# Designing an antibody Fv against CT2262

The target is UPF0102 protein CT2262 from Chlorobaculum tepidum.

Target sequence (residues unprefixed): MNAPQWLGAEGEKIAARHLAAKGYRIVARNYRFHRNEIDIIAFDGEALCFIEVKTRASLGKGHPAESVTRSKQKEIARAAAGYLASLDDPWITCRFDVIAVLALSIDERSIRKYEIEHIKAAFMVGDKG

Starting Fv (heavy chain H: and light chain L:, each numbered sequentially): VH: QVQLQQSGPRLVRPSQTLSLTCAISGDSSDDYVTIYSWIRQSPSRGLEWLGRTILEDPDNNKYAVSVESRITVNPDTSRNQFTLQLNSVTPEDTALYYCARTEFYVGSGSEFQYWGQGTLVTVSS VL: QSALTQPASVSGSPGQSITISCTGTSSDIGRYGYVHWYQQHPDKAPKVLLYEVSKRPSGVSSRFSGSKSGNTASLTISGLQAEDQADYHCQSLTSGRKRVFGGGTKLTVL

Predicted starting complex, target first:
């Protein structure tokens, strides 16, 4: 069954709270550059993290890092470049993360129980050829 | 192949506005952010970066301090081109004008990878 | 009047090595780790020779090398050849994603 749209939004809220509790400083949510979007942009100390949030039900299929396709990685990397191009001082250590939220139980439009896995540096972006 | 083709007048009178167009053709990719700049060259000042635009983010233009009160760079995504407007020109604005393109990635430099052919603009009475 | 200082001219004989300096400040070369070099032959647009201090684009000879120390970047041309006679420009990023060039260096091959 396809995951409902509210499930992704709930997963992102959970990821944002998790990051804040871990001392991250969130600077943007649902950042858009042209047609590309980044779910969460946050500082982990000096590192600027571009974070994709993947939410799935407890009968989960596949792994979050394995399901971020090369096409999706390029989309995220382009939006990250757009964000960096807007900064006055863009020489910041960058990292691309994935947060997997596994919904273990759901009540109406709320995730009651969940597990979180934060995969730091889940993928790398390439240099110019 | 990416190509930048410039057009515009070669003679402008003092106090008028210098306007140049740079048409973009060739390969387009979703893998990077493309930054478009205007650069001029004169014997007395060498190469001088004037400003830049991003076609996908036109509200985020940057300009050199020396011209920021007089310059506008206008993107035109529908025609795949961008323009330079430099107001209130003087003979000191006489130069060879180039447009240039930077393909920007996270962690990459900001080198000018592609250049237009150049347009010599003379500002004279 | 350029933000970066280059010697106005350098010269060398075929087969020699020469070095062109590019000196900035702690606000550009010293702060940002990226210096780029452009080669410009007469009546031609500049083209990228080196980027990000020492990286060569495809097709650029290994005779061209670059380095950086503090506020100064250097372009070295080994095995100097007649076709190396050109103008050489350095370029750095500065605050606010603005760009600055050196004044340029005319290389004469004797």

All structures and binding effects here are predictions, not measurements.

## The target helix and its flanking loops

Problem: Are H:F104→Y and H:S110→E, together in CDR-H3, tolerated without loss of predicted affinity?

Solution: Yes, and predicted affinity even improves, making this the working design. The tyrosine keeps an aromatic ring against the target's helical A81, L84 and A85, while the glutamate grazes P90, where serine had no lasting contact. L:R97 gains a hydrogen bond to the L87 backbone, although H:D31 loses its salt bridge to K74 and L:G96 its backbone bond to D88. Neither substitution can be credited alone.

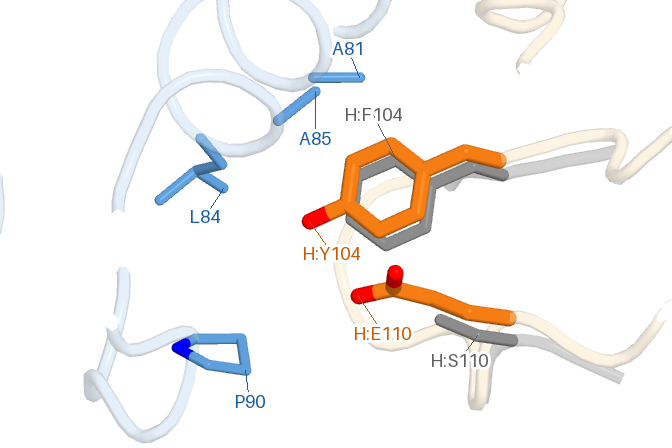
H:F104→Y and H:S110→E, with old side chains gray, new ones orange, and target A81, L84, A85 and P90 blue. In every panel, a dashed line is a polar contact in that particular model; a bond that most other predictions lack is treated as absent in the text.

Problem: Does H:I54→M in CDR-H2 sacrifice modelled binding strength?

Solution: No, modelled strength is preserved. Isoleucine brushes F33 and A85; methionine settles against A85, while H:E56 and H:D57 lose contact with F33. This looks like an even trade, and the working design keeps isoleucine.

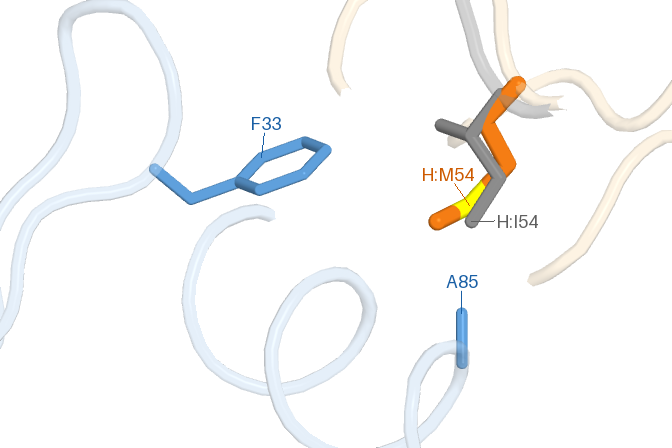
H:I54→M beside target F33 and A85.

Problem: Does H:D31→H in CDR-H1 leave predicted binding intact?

Solution: Yes, it is essentially untouched in the prediction. Aspartate only skims K74 and K128, whereas histidine rests against K74. The negative charge appears dispensable, but histidine offers no advantage and is not kept.

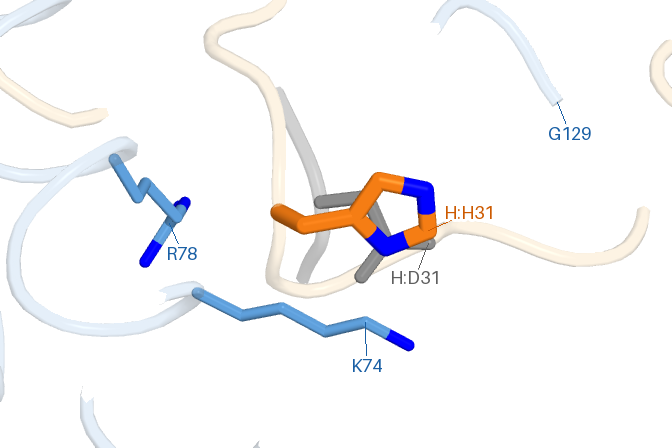
H:D31→H with target K74, R78 and G129.

Problem: Are H:G107→N and H:F112→L, both in CDR-H3, tolerated without loss of computed affinity?

Solution: Yes, with computed affinity about unchanged, and the pair is not carried forward. Asparagine reaches C94 on a target strand, where glycine had no stable contact. Neither residue at H:112 engages the target. The substitutions could each be neutral or could offset one another.

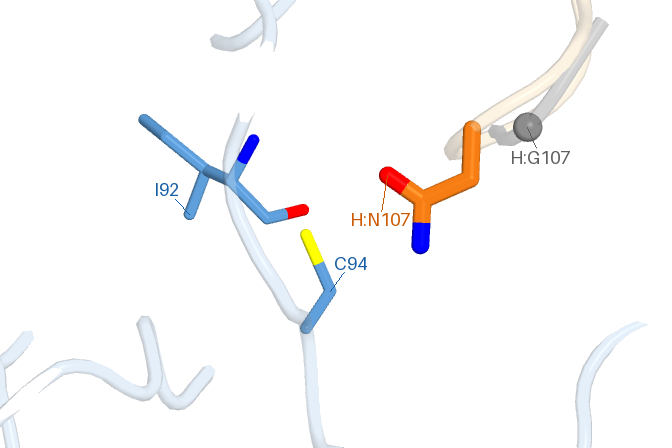
H:G107→N near target I92 and C94.

## The loop after the helix

Problem: Does H:N60→D in CDR-H2 sacrifice predicted binding strength?

Solution: Yes, predicted strength is sacrificed, so asparagine stays. Both side chains lie against S86, but the variant loses the backbone hydrogen bond between L:R97 and D88, and H:V106 parts from V125. An added negative charge may be unwelcome near the acidic D88 and D89.

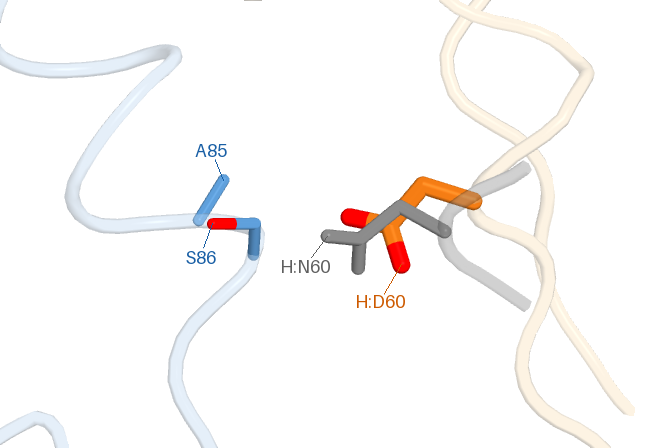
H:N60→D beside target A85 and S86.

Problem: Does L:R31→Y in CDR-L1 leave modelled binding intact?

Solution: No, it impairs modelled binding and is dropped. Arginine forms a salt bridge with D89 and leans on W91; tyrosine merely grazes D89. The backbone bond between L:R97 and D88 also disappears. A long, positive side chain seems better suited to this acidic loop than a neutral ring.

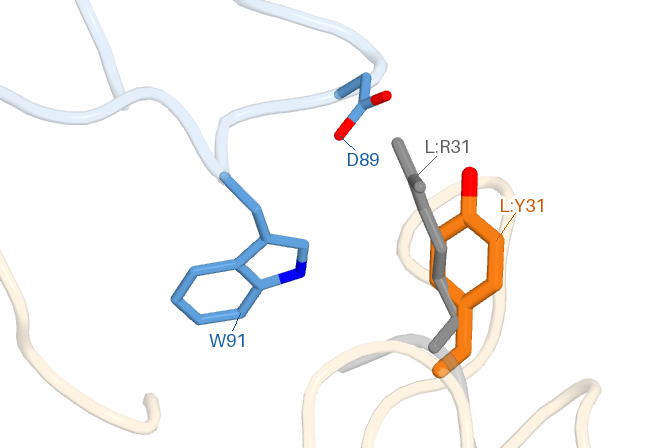
L:R31→Y with target D89 and W91.

Problem: Are H:E110→F in CDR-H3 and L:R97→L in CDR-L3 tolerated together without loss of predicted affinity?

Solution: No, predicted affinity falls, and neither is kept. Phenylalanine gives up glutamate's faint contact with P90. Leucine still lies along the loop but lacks arginine's hydrogen bonds to the backbones of L84, L87 and D88. Their loss is a plausible cause, though the pair does not isolate it.

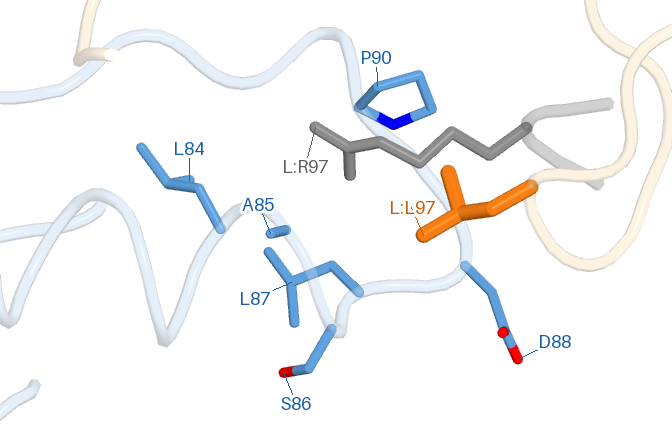
L:R97→L along target L84, A85, S86, L87, D88 and P90.

## The helix face and the interface rim

Problem: Does H:E56→A in CDR-H2 sacrifice computed binding strength?

Solution: No, computed strength holds. Alanine still meets F33 and H34 but cannot form glutamate's salt bridge to R78. H:D31 now pairs with R78, which may compensate. With nothing gained overall, the working design keeps glutamate.

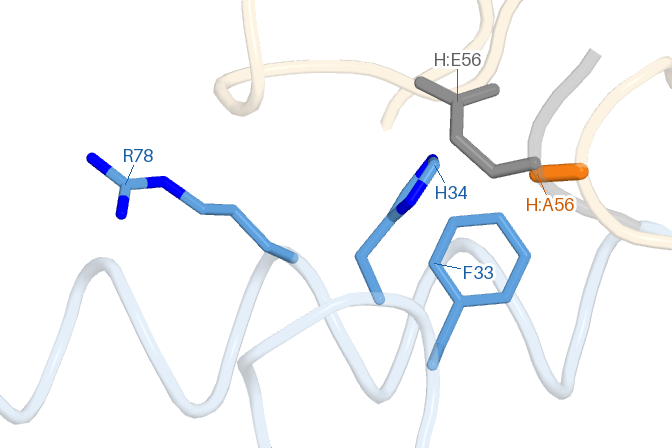
H:E56→A near target F33, H34 and R78.

Problem: Does H:Y104→L in CDR-H3 leave predicted binding intact?

Solution: No, predicted binding is impaired, and tyrosine stays. Leucine retains A81 and A85 but no longer reaches L84, and the salt bridge from H:K62 to D88 is lost. A broad aromatic ring probably covers this nonpolar helix face better than a smaller, branched side chain.

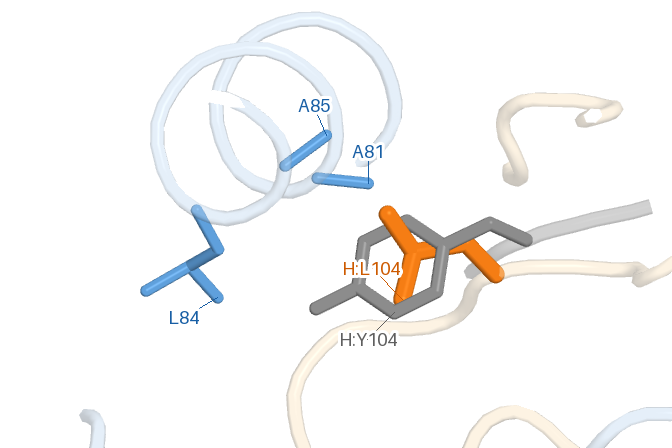
H:Y104→L with target A81, L84 and A85.

Problem: Is H:Y105→W in CDR-H3 tolerated without loss of modelled affinity?

Solution: Yes, with modelled affinity about the same, and the working design stands. Tyrosine lightly brushes A81 and K128. Tryptophan spreads over G126, D127 and K128 and hydrogen-bonds to the G126 backbone. Extra contact with this terminal tail may be worth little because such segments tend to be mobile.

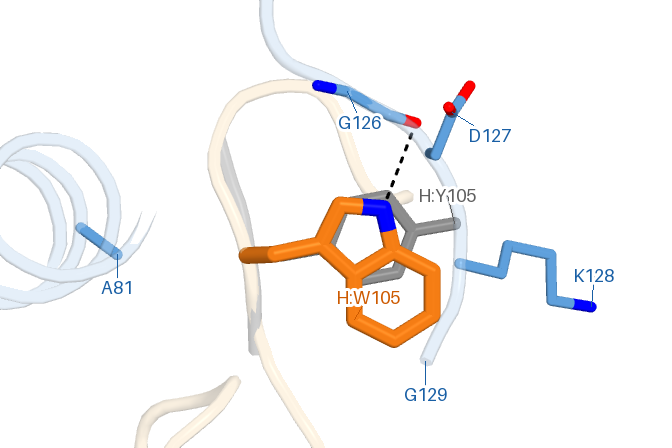
H:Y105→W with target A81 and the tail from G126 to G129.

Problem: Does L:G96→N in CDR-L3 sacrifice predicted binding strength?

Solution: No, predicted strength is preserved. Glycine and asparagine both make only glancing contact with D88, so the added amide apparently finds little to do. Glycine stays.

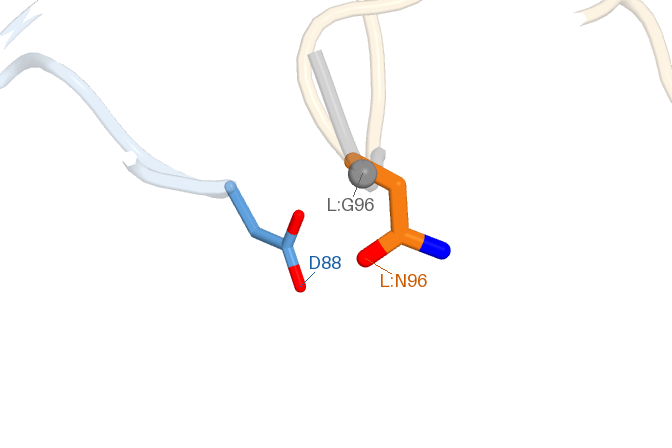
L:G96→N beside target D88.

Problem: Does H:Y36→L in CDR-H1 leave computed binding intact?

Solution: Yes, and computed binding improves slightly, so leucine joins the working design. Neither residue is in steady contact with the target. Elsewhere, H:E56 settles against R78 and H:Y104 loses contact with L84. These contacts do not explain the small gain.

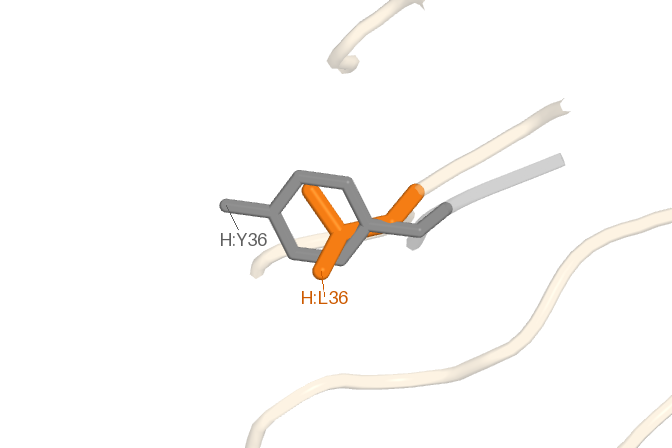
H:Y36→L, with no target residue close enough to draw.

## The hydrophobic patch and the neighboring tail

Problem: Is H:V106→I in CDR-H3 tolerated without loss of predicted affinity?

Solution: Yes, with predicted affinity about level. Valine nestles among A80, A81, L84, C94 and V125. Isoleucine keeps the helix contacts and exchanges C94 and V125 for F96. The patch seems to accept an extra carbon without rewarding it, and valine stays.

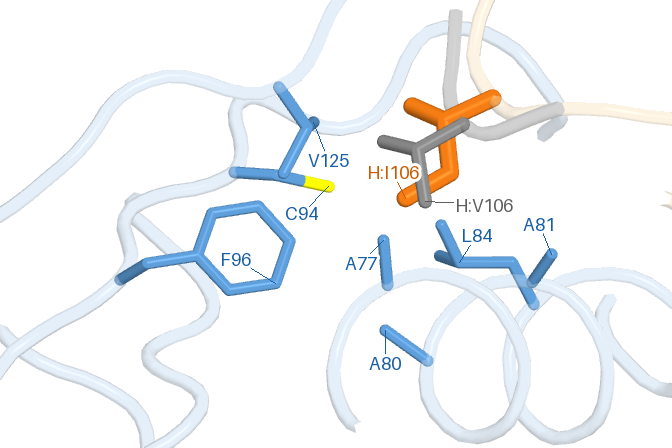
H:V106→I among target A80, A81, L84, C94, F96 and V125.

Problem: Does H:Y105→S in CDR-H3 sacrifice modelled binding strength?

Solution: No, modelled strength is preserved. In the current working design, tyrosine rests on D127 and K128; serine only skims A81. Since enlarging and shrinking this side chain both make little difference, its tail contacts probably contribute little. Tyrosine is retained.

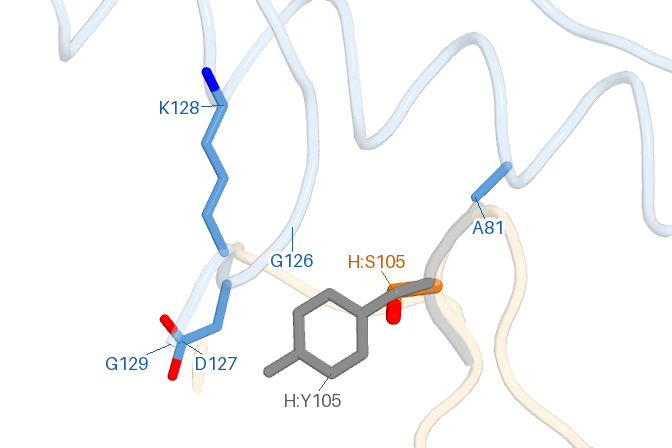
H:Y105→S with target A81, D127 and K128.

Problem: Does H:G107→N on its own leave predicted binding intact?

Solution: Yes, and it slightly improves predicted binding, so it is carried forward. Unlike glycine, asparagine just reaches I92 and C94. H:Y104 regains L84, L:R31 meets W91 and L:Y34 meets P90, suggesting a better fit nearby. H:F112→L may have masked this benefit earlier, but the working design has since acquired H:Y36→L, so the comparison is imperfect.

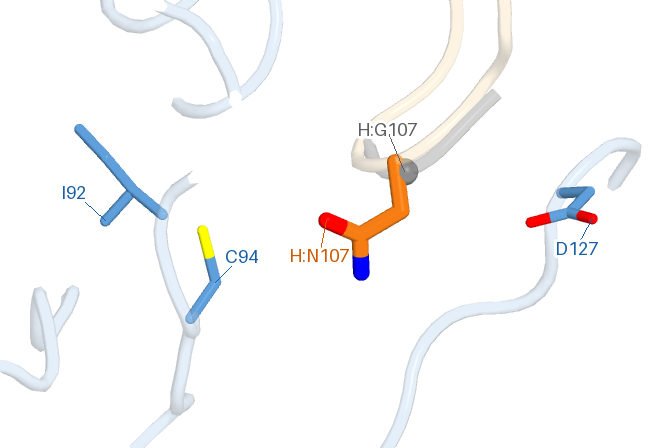
H:G107→N near target I92, C94 and D127.

Problem: Is H:V106→Y in CDR-H3 tolerated without loss of computed affinity?

Solution: No, computed affinity drops sharply, and valine stays. Tyrosine keeps L84, C94, F96 and V125 but loses valine's contacts with A80 and A81. H:Y104 also leaves L84, and L:R31 loses its hold on D89 and W91. Given that isoleucine fits, the ring is probably too bulky and displaces neighboring loops.

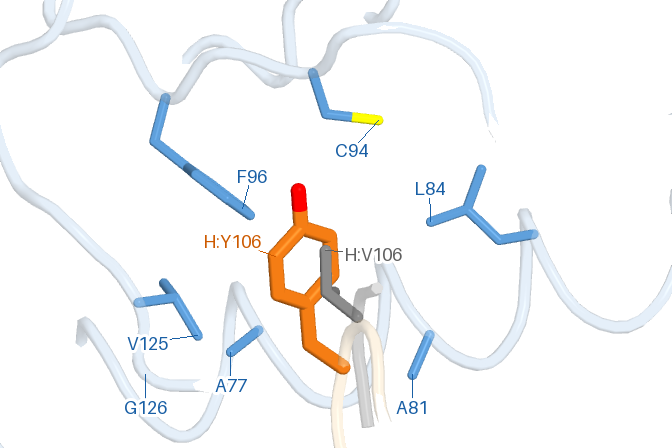
H:V106→Y among target A81, L84, C94, F96 and V125.

## The whole interface

The best design combines H:Y36→L, H:F104→Y, H:G107→N and H:S110→E. It is predicted to bind far better than the starting Fv, and its interface is modelled with confidence.

Final sequence: VH: QVQLQQSGPRLVRPSQTLSLTCAISGDSSDDYVTILSWIRQSPSRGLEWLGRTILEDPDNNKYAVSVESRITVNPDTSRNQFTLQLNSVTPEDTALYYCARTEYYVNSGEEFQYWGQGTLVTVSS VL: QSALTQPASVSGSPGQSITISCTGTSSDIGRYGYVHWYQQHPDKAPKVLLYEVSKRPSGVSSRFSGSKSGNTASLTISGLQAEDQADYHCQSLTSGRKRVFGGGTKLTVL

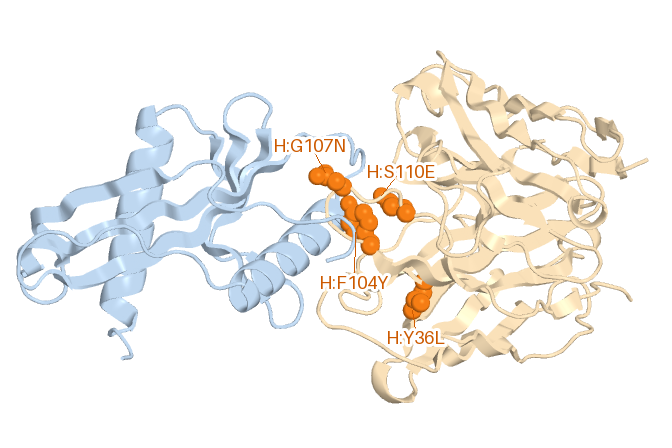
The final complex, with the target pale blue, the binder pale orange and the substituted side chains as orange spheres.

The predictions favor a compact, branched hydrophobic residue at H:106, either valine or isoleucine, between the target's helix and the strand bearing C94 and F96. Beside it, they favor an aromatic ring at H:104 covering A81, L84 and A85. Along the following loop they favor arginines: L:R31 for D89 and W91, and probably L:R97 for backbone hydrogen bonds. An acidic partner for R78 is also present, though it need not be H:E56.

Asparagine at H:107 and leucine at H:36 bring small predicted gains, while H:31, H:54, H:105 and L:96 are indifferent to the substitutions tried. The predictions argue most strongly against a bulky ring at H:106, and also against leucine at H:104, a negative charge at H:60 and tyrosine at L:31. Leucine at L:97 is suspect too, though it appears only alongside H:E110→F.